The target was a Leptospira protein containing a HicB-like antitoxin domain, and the sequence shown may cover only one domain.

Target sequence: MISYPAILTEDKNEGGYTVEFPDLPGCITEGDTLEEALAFAKDALLLYLESIDSRKIKIPRPSERKGKNVFQIRPERKSGLRFS

Starting minibinder: MSKKKKITQMLIFEEKKGDKVEVEVTAKDEDGNTHKKKETLSKKEAKKYVDKILEEAGLDPKKVKFEPLKDVDGVEIMVITSKDMYLPPSLLQ

Co-folded model of the target and the binder:
Amino acid sequence: MISYPAILTEDKNEGGYTVEFPDLPGCITEGDTLEEALAFAKDALLLYLESIDSRKIKIPRPSERKGKNVFQIRPERKSGLRFS
Amino acid sequence: MSKKKKITQMLIFEEKKGDKVEVEVTAKDEDGNTHKKKETLSKKEAKKYVDKILEEAGLDPKKVKFEPLKDVDGVEIMVITSKDMYLPPSLLQ
Repeated sequence: MISYPAILTEDKNEGGYTVEFPDLPGCITEGDTLEEALAFAKDALLLYLESIDSRKIKIPRPSERKGKNVFQIRPERKSGLRFS
Repeated sequence: MSKKKKITQMLIFEEKKGDKVEVEVTAKDEDGNTHKKKETLSKKEAKKYVDKILEEAGLDPKKVKFEPLKDVDGVEIMVITSKDMYLPPSLLQ
């Protein structure tokens, strides 16, 4: 299954999290909690990939990223059906 | 009191079309409806349009930037997902 690394940055002054994808320039999300930010990041990832795919643009390959603030996000949900 | 509809996602896609730029803004609102508008503008007008869209959504244009796709000539994209965004009135014209 394909997943993309997402980098989370906590905003210690105002709280919340910003999520960005190193492989998908311009894909930026924010959430009040870690769980919310990750859910929003998945939605943003899906929108980004669908948009470039519909325009026949080659989908960037996921890179390997490691770190304490790095999360792997898949563009689809496992529920017995697959879209990617 | 301004009544604004919330959006959860906004994608701004820019594609070079000769000497002009095609800007497509897609926003998904809190009810799941998609709002989309496409404009073909000069570079200067496209920047003003995008900055207006971002401000109307409640974002600071200075804190967000388009990023080019490395292997695709003339295409830039911005996707923003946040709880505190609003449907830009300019998408409804």

All structures and binding effects described here are model predictions, not experimental measurements.

## Design 1: Ile77 to Val

Incorporating Ile77 to Val into the starting binder, which served as the first lead, was predicted not to alter affinity. Both side chains, on the binder's fourth strand, rested against the target's helical Tyr48, so a smaller branched hydrocarbon apparently sufficed. Ile77 was kept.

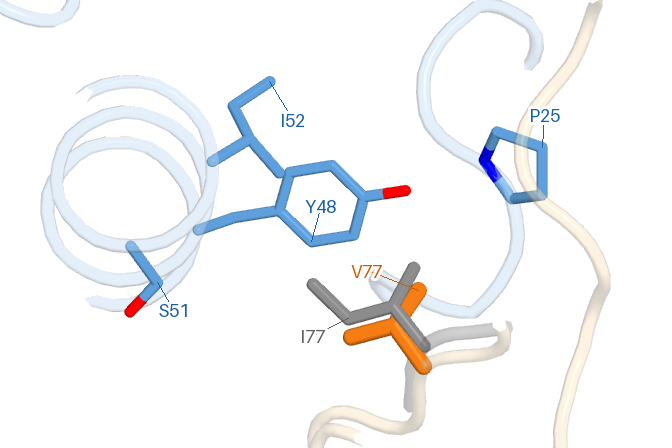
Ile77 to Val near target Tyr48, Ser51 and Ile52, with the old side chain gray, the new one orange and target residues blue. Only one of the repeated predictions is pictured each time, with dashes for its possible hydrogen bonds; a bond that most other predictions lack is treated as absent in the text.

## Design 2: Lys83 to Glu

Under Lys83 to Glu, predicted binding was essentially unaffected. In a binder loop, lysine had formed a salt bridge with target Asp32. Glutamate instead put negative charge near target Asp32 and Glu36, while still touching Phe40. The salt bridge seemed to contribute little, and the current lead stood.

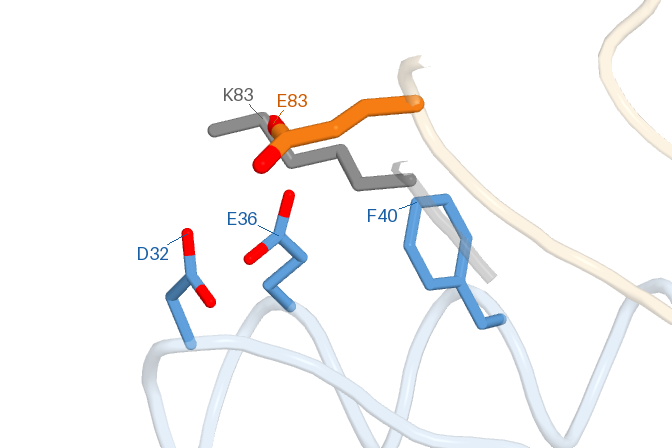
Lys83 to Glu beside target Asp32, Glu36 and Phe40.

## Design 3: Gln9 to Thr and Phe13 to Tyr

With Gln9 to Thr and Phe13 to Tyr together, affinity was expected to increase. Both lay on the binder's first strand. Threonine kept contact with target Leu47 but lost glutamine's contact with Asp43, including a hydrogen bond to its backbone. Tyrosine lay against target Arg55 and Ile57, as phenylalanine had. These contacts did not explain the gain, and neither substitution could be credited alone. This design became the current lead.

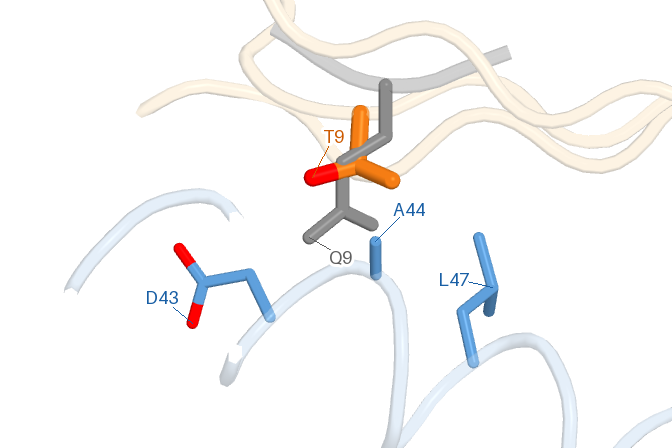
Gln9 to Thr beside target Asp43, Ala44 and Leu47.

## Design 4: Lys83 to Glu

Assessed in the new background, Lys83 to Glu was predicted to perform like the current lead. The binder again traded its salt bridge to target Asp32 for like charges near Asp32 and Glu36, and its side-chain packing shifted from Glu36 to Phe40. Lys83 was kept.

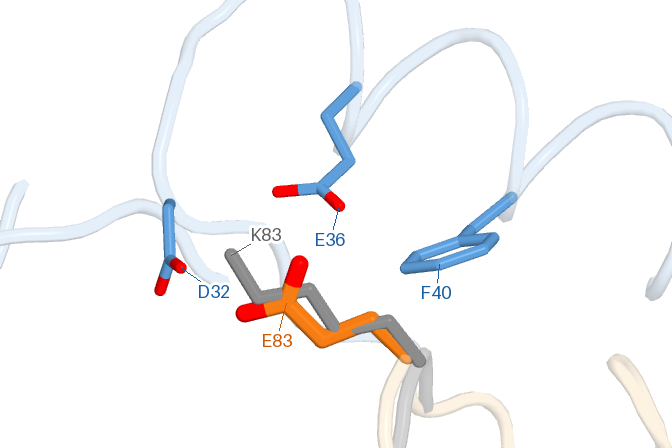
Lys83 to Glu in the new background, with target Asp32, Glu36 and Phe40.

## Design 5: Glu24 to Pro

Incorporating Glu24 to Pro reduced predicted affinity. On the binder's second strand, glutamate had leaned against target Arg55 and formed a salt bridge with it, whereas proline hardly reached it. New contacts between binder Tyr13 and target Ser51 did not make up the difference. Proline lacks a backbone amide hydrogen and fits strands poorly, so it may also have disturbed the local structure. Glu24 stayed.

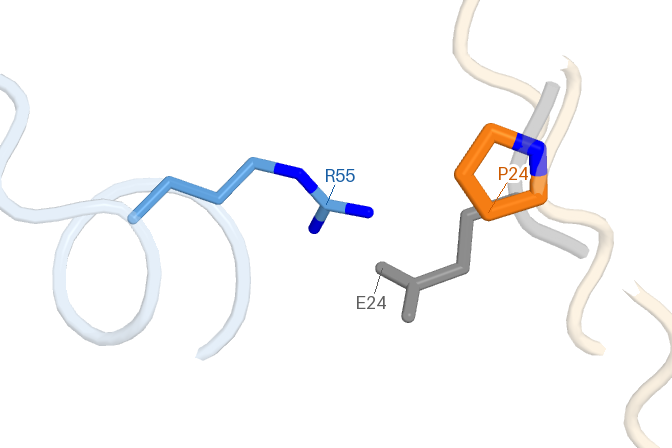
Glu24 to Pro beside target Arg55.

## Design 6: Lys83 to Arg

Under Lys83 to Arg, modelled binding was about the same. Arginine formed salt bridges with both Asp32 and Glu36 of the target, where lysine had paired with Asp32 alone. Since neither extra pairing nor charge reversal mattered, this loop position appeared indifferent to charge. The current lead was unchanged.

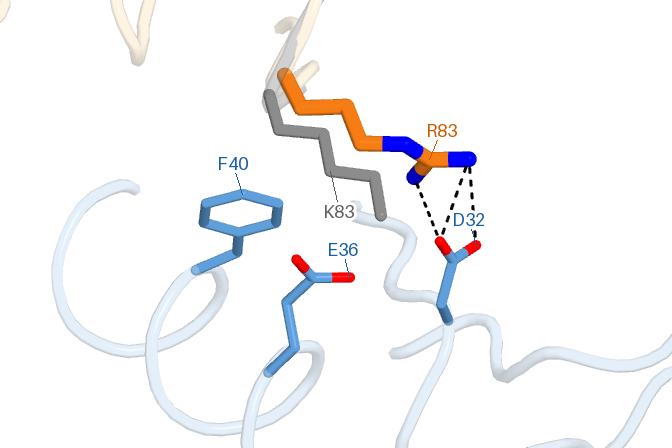
Lys83 to Arg beside target Asp32, Glu36 and Phe40.

## Design 7: Tyr13 to Val

With Tyr13 to Val, affinity was expected to stay put. Valine still met target Arg55 but no longer reached Ile57. Elsewhere, binder Glu24 stopped packing against Arg55, and binder Lys38 no longer sat near that like charge. An aromatic ring seemed dispensable when a small nonpolar group took its place. Tyr13 was kept.

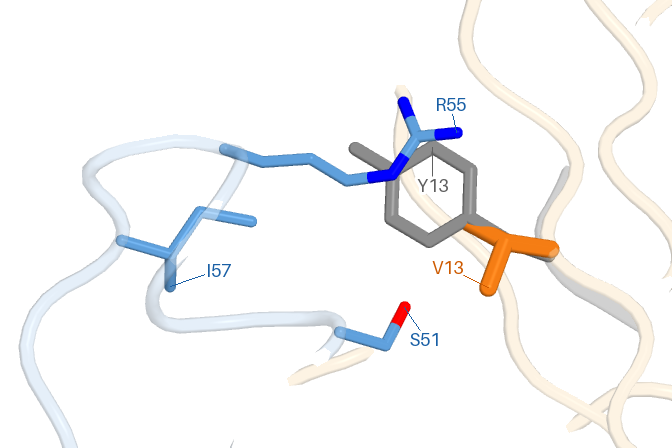
Tyr13 to Val near target Ser51, Arg55 and Ile57.

## Design 8: Glu24 to Arg

When Glu24 to Arg was assessed, the binder was predicted to match the current lead. The salt bridge to target Arg55 gave way to a pairing of like charges, although the long side chain still lay against Arg55 and binder Lys38 was no longer close to it. This suggested that proline's earlier penalty reflected its short reach or backbone constraints more than the missing charge. Glu24 was retained.

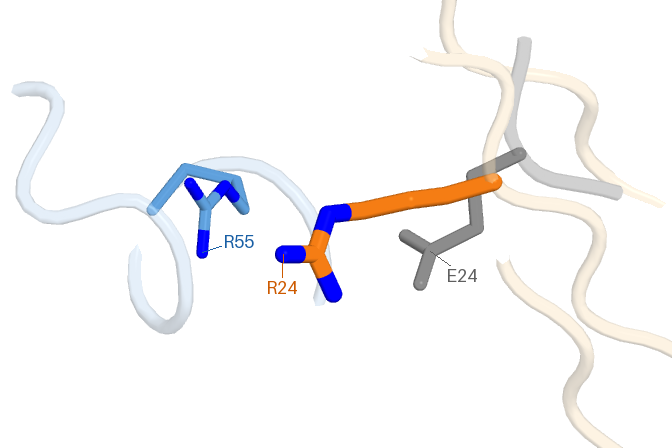
Glu24 to Arg beside target Arg55.

## Design 9: Phe66 to Leu

Incorporating Phe66 to Leu boosted predicted affinity. Neither side chain at this binder loop position made steady contact with the target, but the interface shifted. Binder Val79 and Thr81 gained backbone hydrogen bonds to Ile28 in a target strand, and binder Leu69 settled against target Tyr48. Meanwhile, binder Leu11 left Tyr48, and binder Glu15 and Glu22 lost their salt bridges to target Arg55.

The smaller residue may have acted indirectly, letting the binder's fourth strand pair more fully with the target's strand. This design became the current lead.

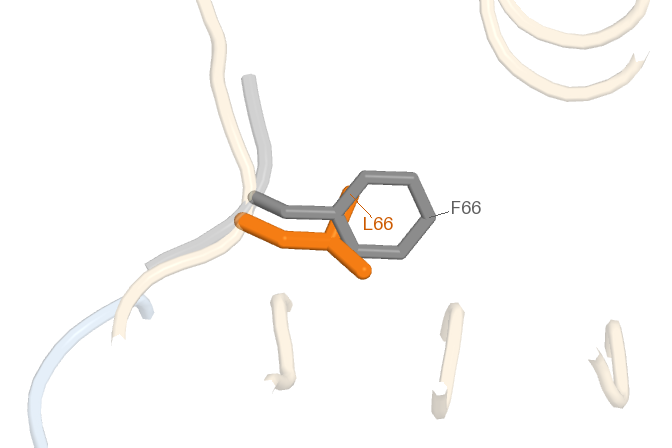
Phe66 to Leu, with no target residue close enough to be drawn.

## Design 10: Glu67 to Asp

Under Glu67 to Asp, predicted binding was worse. Aspartate preserved this binder loop's contacts with target Pro25 and Gly26 and added a hydrogen bond to the Gly26 backbone. However, binder Val79 lost its backbone bond to target Ile28, and binder Thr81, despite now touching target Thr29, lost those to Ile28 and Glu30. The shorter side chain may have gained a local bond at the expense of strand pairing. Glu67 stayed.

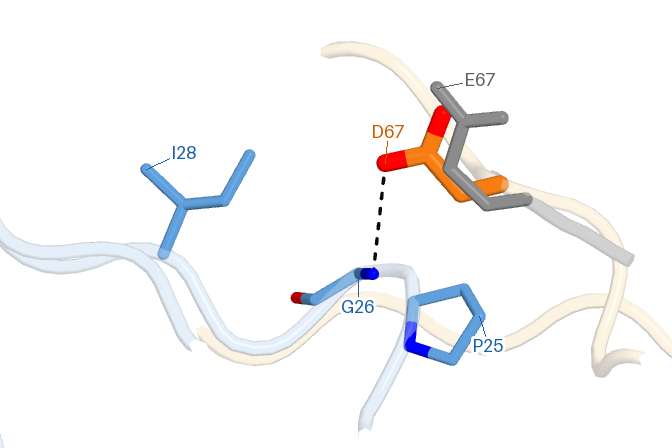
Glu67 to Asp near target Pro25, Gly26 and Ile28.

## Design 11: Thr9 to Gln

With Thr9 to Gln, which restored the starting residue, affinity was expected to increase greatly. Threonine had rested on target Leu47, whereas glutamine only grazed Asp43 and Leu47. The gains lay elsewhere: binder Val79 exchanged contact with target Cys27 for Leu47, and binder Thr81 formed hydrogen bonds to target Thr29 and the Phe40 backbone.

Glutamine may have allowed the fourth strand to seat better. Because threonine had been part of an earlier improvement, the preference here might depend on the surrounding sequence. This design became the current lead.

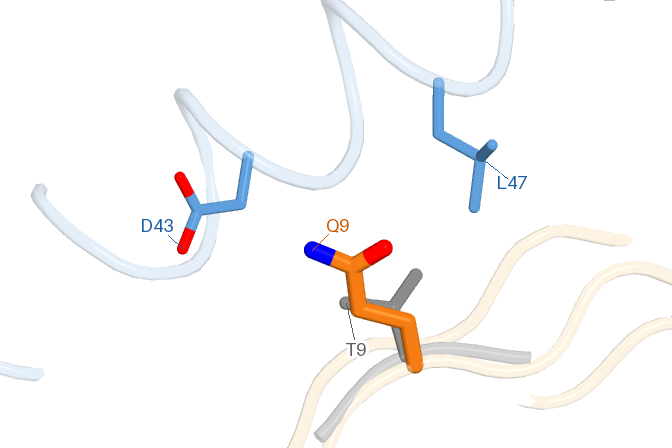
Thr9 to Gln beside target Asp43 and Leu47.

## Design 12: Asp84 to Asn

Assessed next, Asp84 to Asn was predicted to perform like the current lead. It removed a negative charge from the binder loop near target Asp32, leaving only slight contact. As at position 83, charge near this acidic patch seemed to matter little. Asp84 was kept.

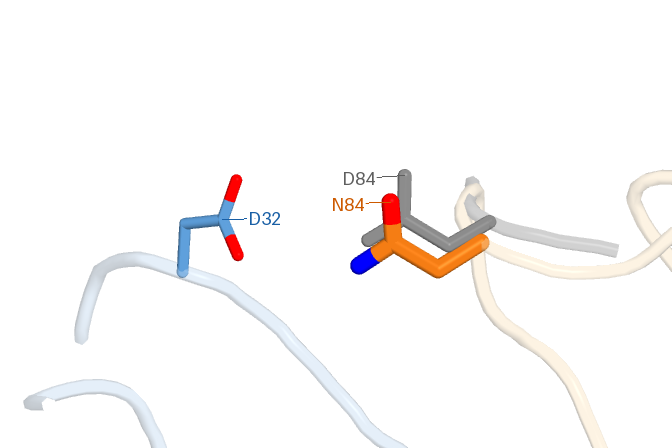
Asp84 to Asn beside target Asp32.

## Design 13: Tyr13 to Asp and Met78 to Ser

Incorporating Tyr13 to Asp and Met78 to Ser sharply reduced predicted affinity. Aspartate formed a salt bridge with target Arg55 but lost Ile57, while binder Glu24 lost its own bridge to Arg55. Serine, on the fourth strand, made fuller contact with target Gly26 than methionine had, and binder Glu67 lost contact there. Gains elsewhere, including a salt bridge from binder Lys63 to target Asp11, did not compensate.

Both substitutions replaced large, mostly nonpolar side chains with small polar ones, which may have weakened packing, but their effects could not be separated. Neither was carried forward.

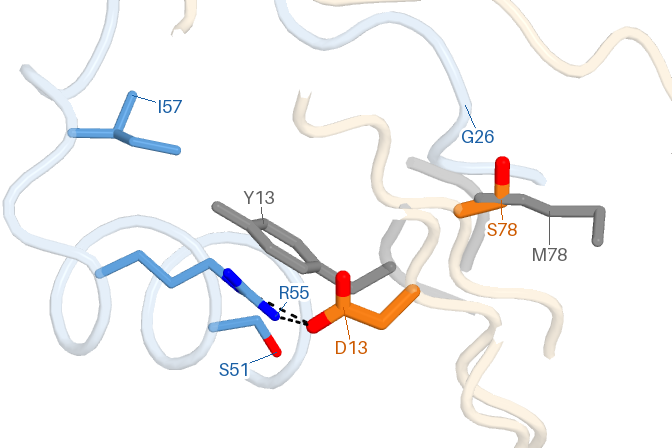
Tyr13 to Asp and Met78 to Ser, with target Gly26, Ser51, Arg55 and Ile57.

## Design 14: Tyr13 to Gln

Under Tyr13 to Gln, modelled binding was worse. Glutamine hydrogen-bonded to target Ser51 and Arg55 but lost Ile57. Elsewhere, binder Glu15 regained its salt bridge to Arg55, and binder Val72 touched Ile57. Valine at position 13 had also lost Ile57, without penalty, so polarity was the likelier problem: a polar group gives up bonds to water on entering an interface, and new bonds may not repay that cost. Tyr13 stayed.

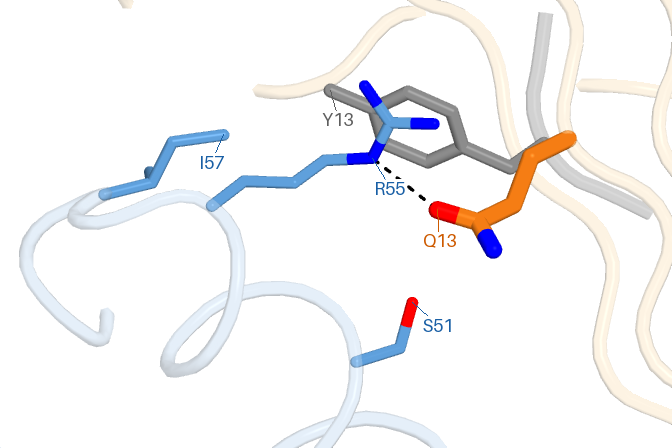
Tyr13 to Gln near target Ser51, Arg55 and Ile57.

## Design 15: Tyr13 to Phe

With Tyr13 to Phe, affinity was expected to hold steady. The ring still lay against target Arg55 and Ile57, and binder Val75 gained contact with Ile57. The hydroxyl thus appeared unnecessary in this background, consistent with a preference for nonpolar surface. The current lead stood.

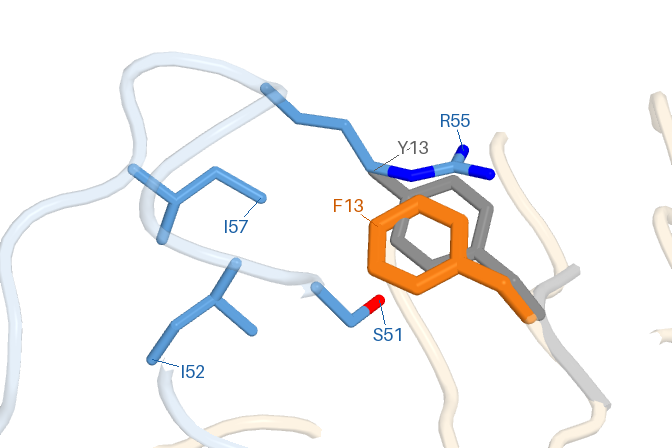
Tyr13 to Phe near target Ser51, Ile52, Arg55 and Ile57.

## Design 16: Val79 to Trp

When Val79 to Trp was assessed, the binder was predicted to fall far short of the current lead. Tryptophan kept the backbone bonds to target Gly26 and Ile28 and the contacts with Ala44, Leu47 and Tyr48, and it added Cys27. However, binder Leu69 lost target Tyr48 and Ile52, and binder Thr81 lost its hydrogen bond to Thr29, though it still touched that residue. The bulky ring probably crowded the space between the target's strand and helix, displacing its neighbors. Val79 was kept.

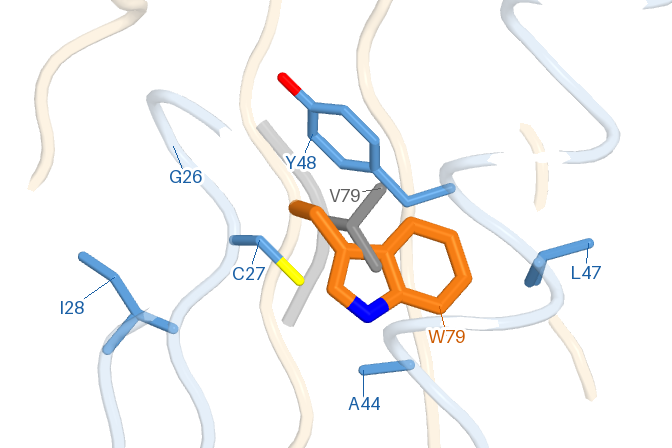
Val79 to Trp among target Gly26, Cys27, Ile28, Ala44, Leu47 and Tyr48.

## The best design

Design 11 was the best overall, with a confidently modelled interface and far better predicted binding than the starting binder. It differed from the start only by Phe13 to Tyr and Phe66 to Leu.

Its sequence: MSKKKKITQMLIYEEKKGDKVEVEVTAKDEDGNTHKKKETLSKKEAKKYVDKILEEAGLDPKKVKLEPLKDVDGVEIMVITSKDMYLPPSLLQ

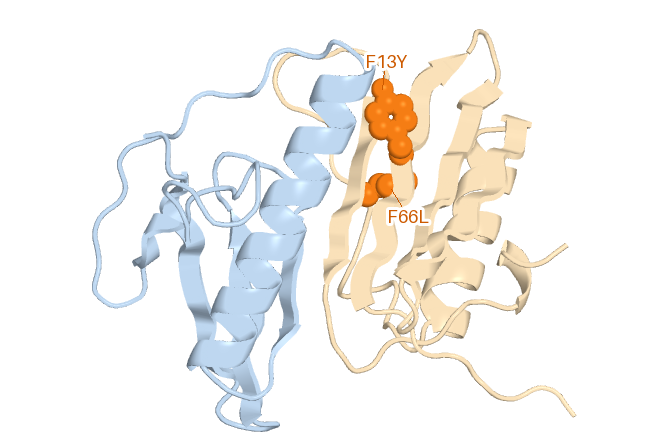
The whole final complex, with the target pale blue, the binder pale orange and side chains that differ from the start as orange spheres.

## What this target wants

The predictions favored a binder strand paired with the target's strand, with binder Val79 bonding to the backbone of Gly26 and Ile28, and binder Thr81 to that of Ile28 and Glu30. A compact hydrophobic side chain suited position 79, facing target Ala44, Leu47 and Tyr48. Threonine at 81, never varied, added hydrogen bonds to target Thr29 and the Phe40 backbone. Leu66, Glu67 and, alongside Leu66, Gln9 were preferred, apparently for supporting this arrangement.

Nonpolar binder residues covered the target's helix and the loop beyond it: Leu11 on Leu47 and Ser51, Leu69 on Tyr48, Ile52 and Ile57, and Ile or Val at 77 on Tyr48. Position 13, against target Arg55, accepted Tyr, Phe or Val.

The predictions disfavored great bulk at 79, proline at 24, aspartate at 67 and glutamine at 13, as well as Asp13 combined with Ser78. Changing the charge at 24, 83 or 84 brought no predicted benefit, and a new local contact was not worth the loss of strand pairing or neighboring hydrophobic packing.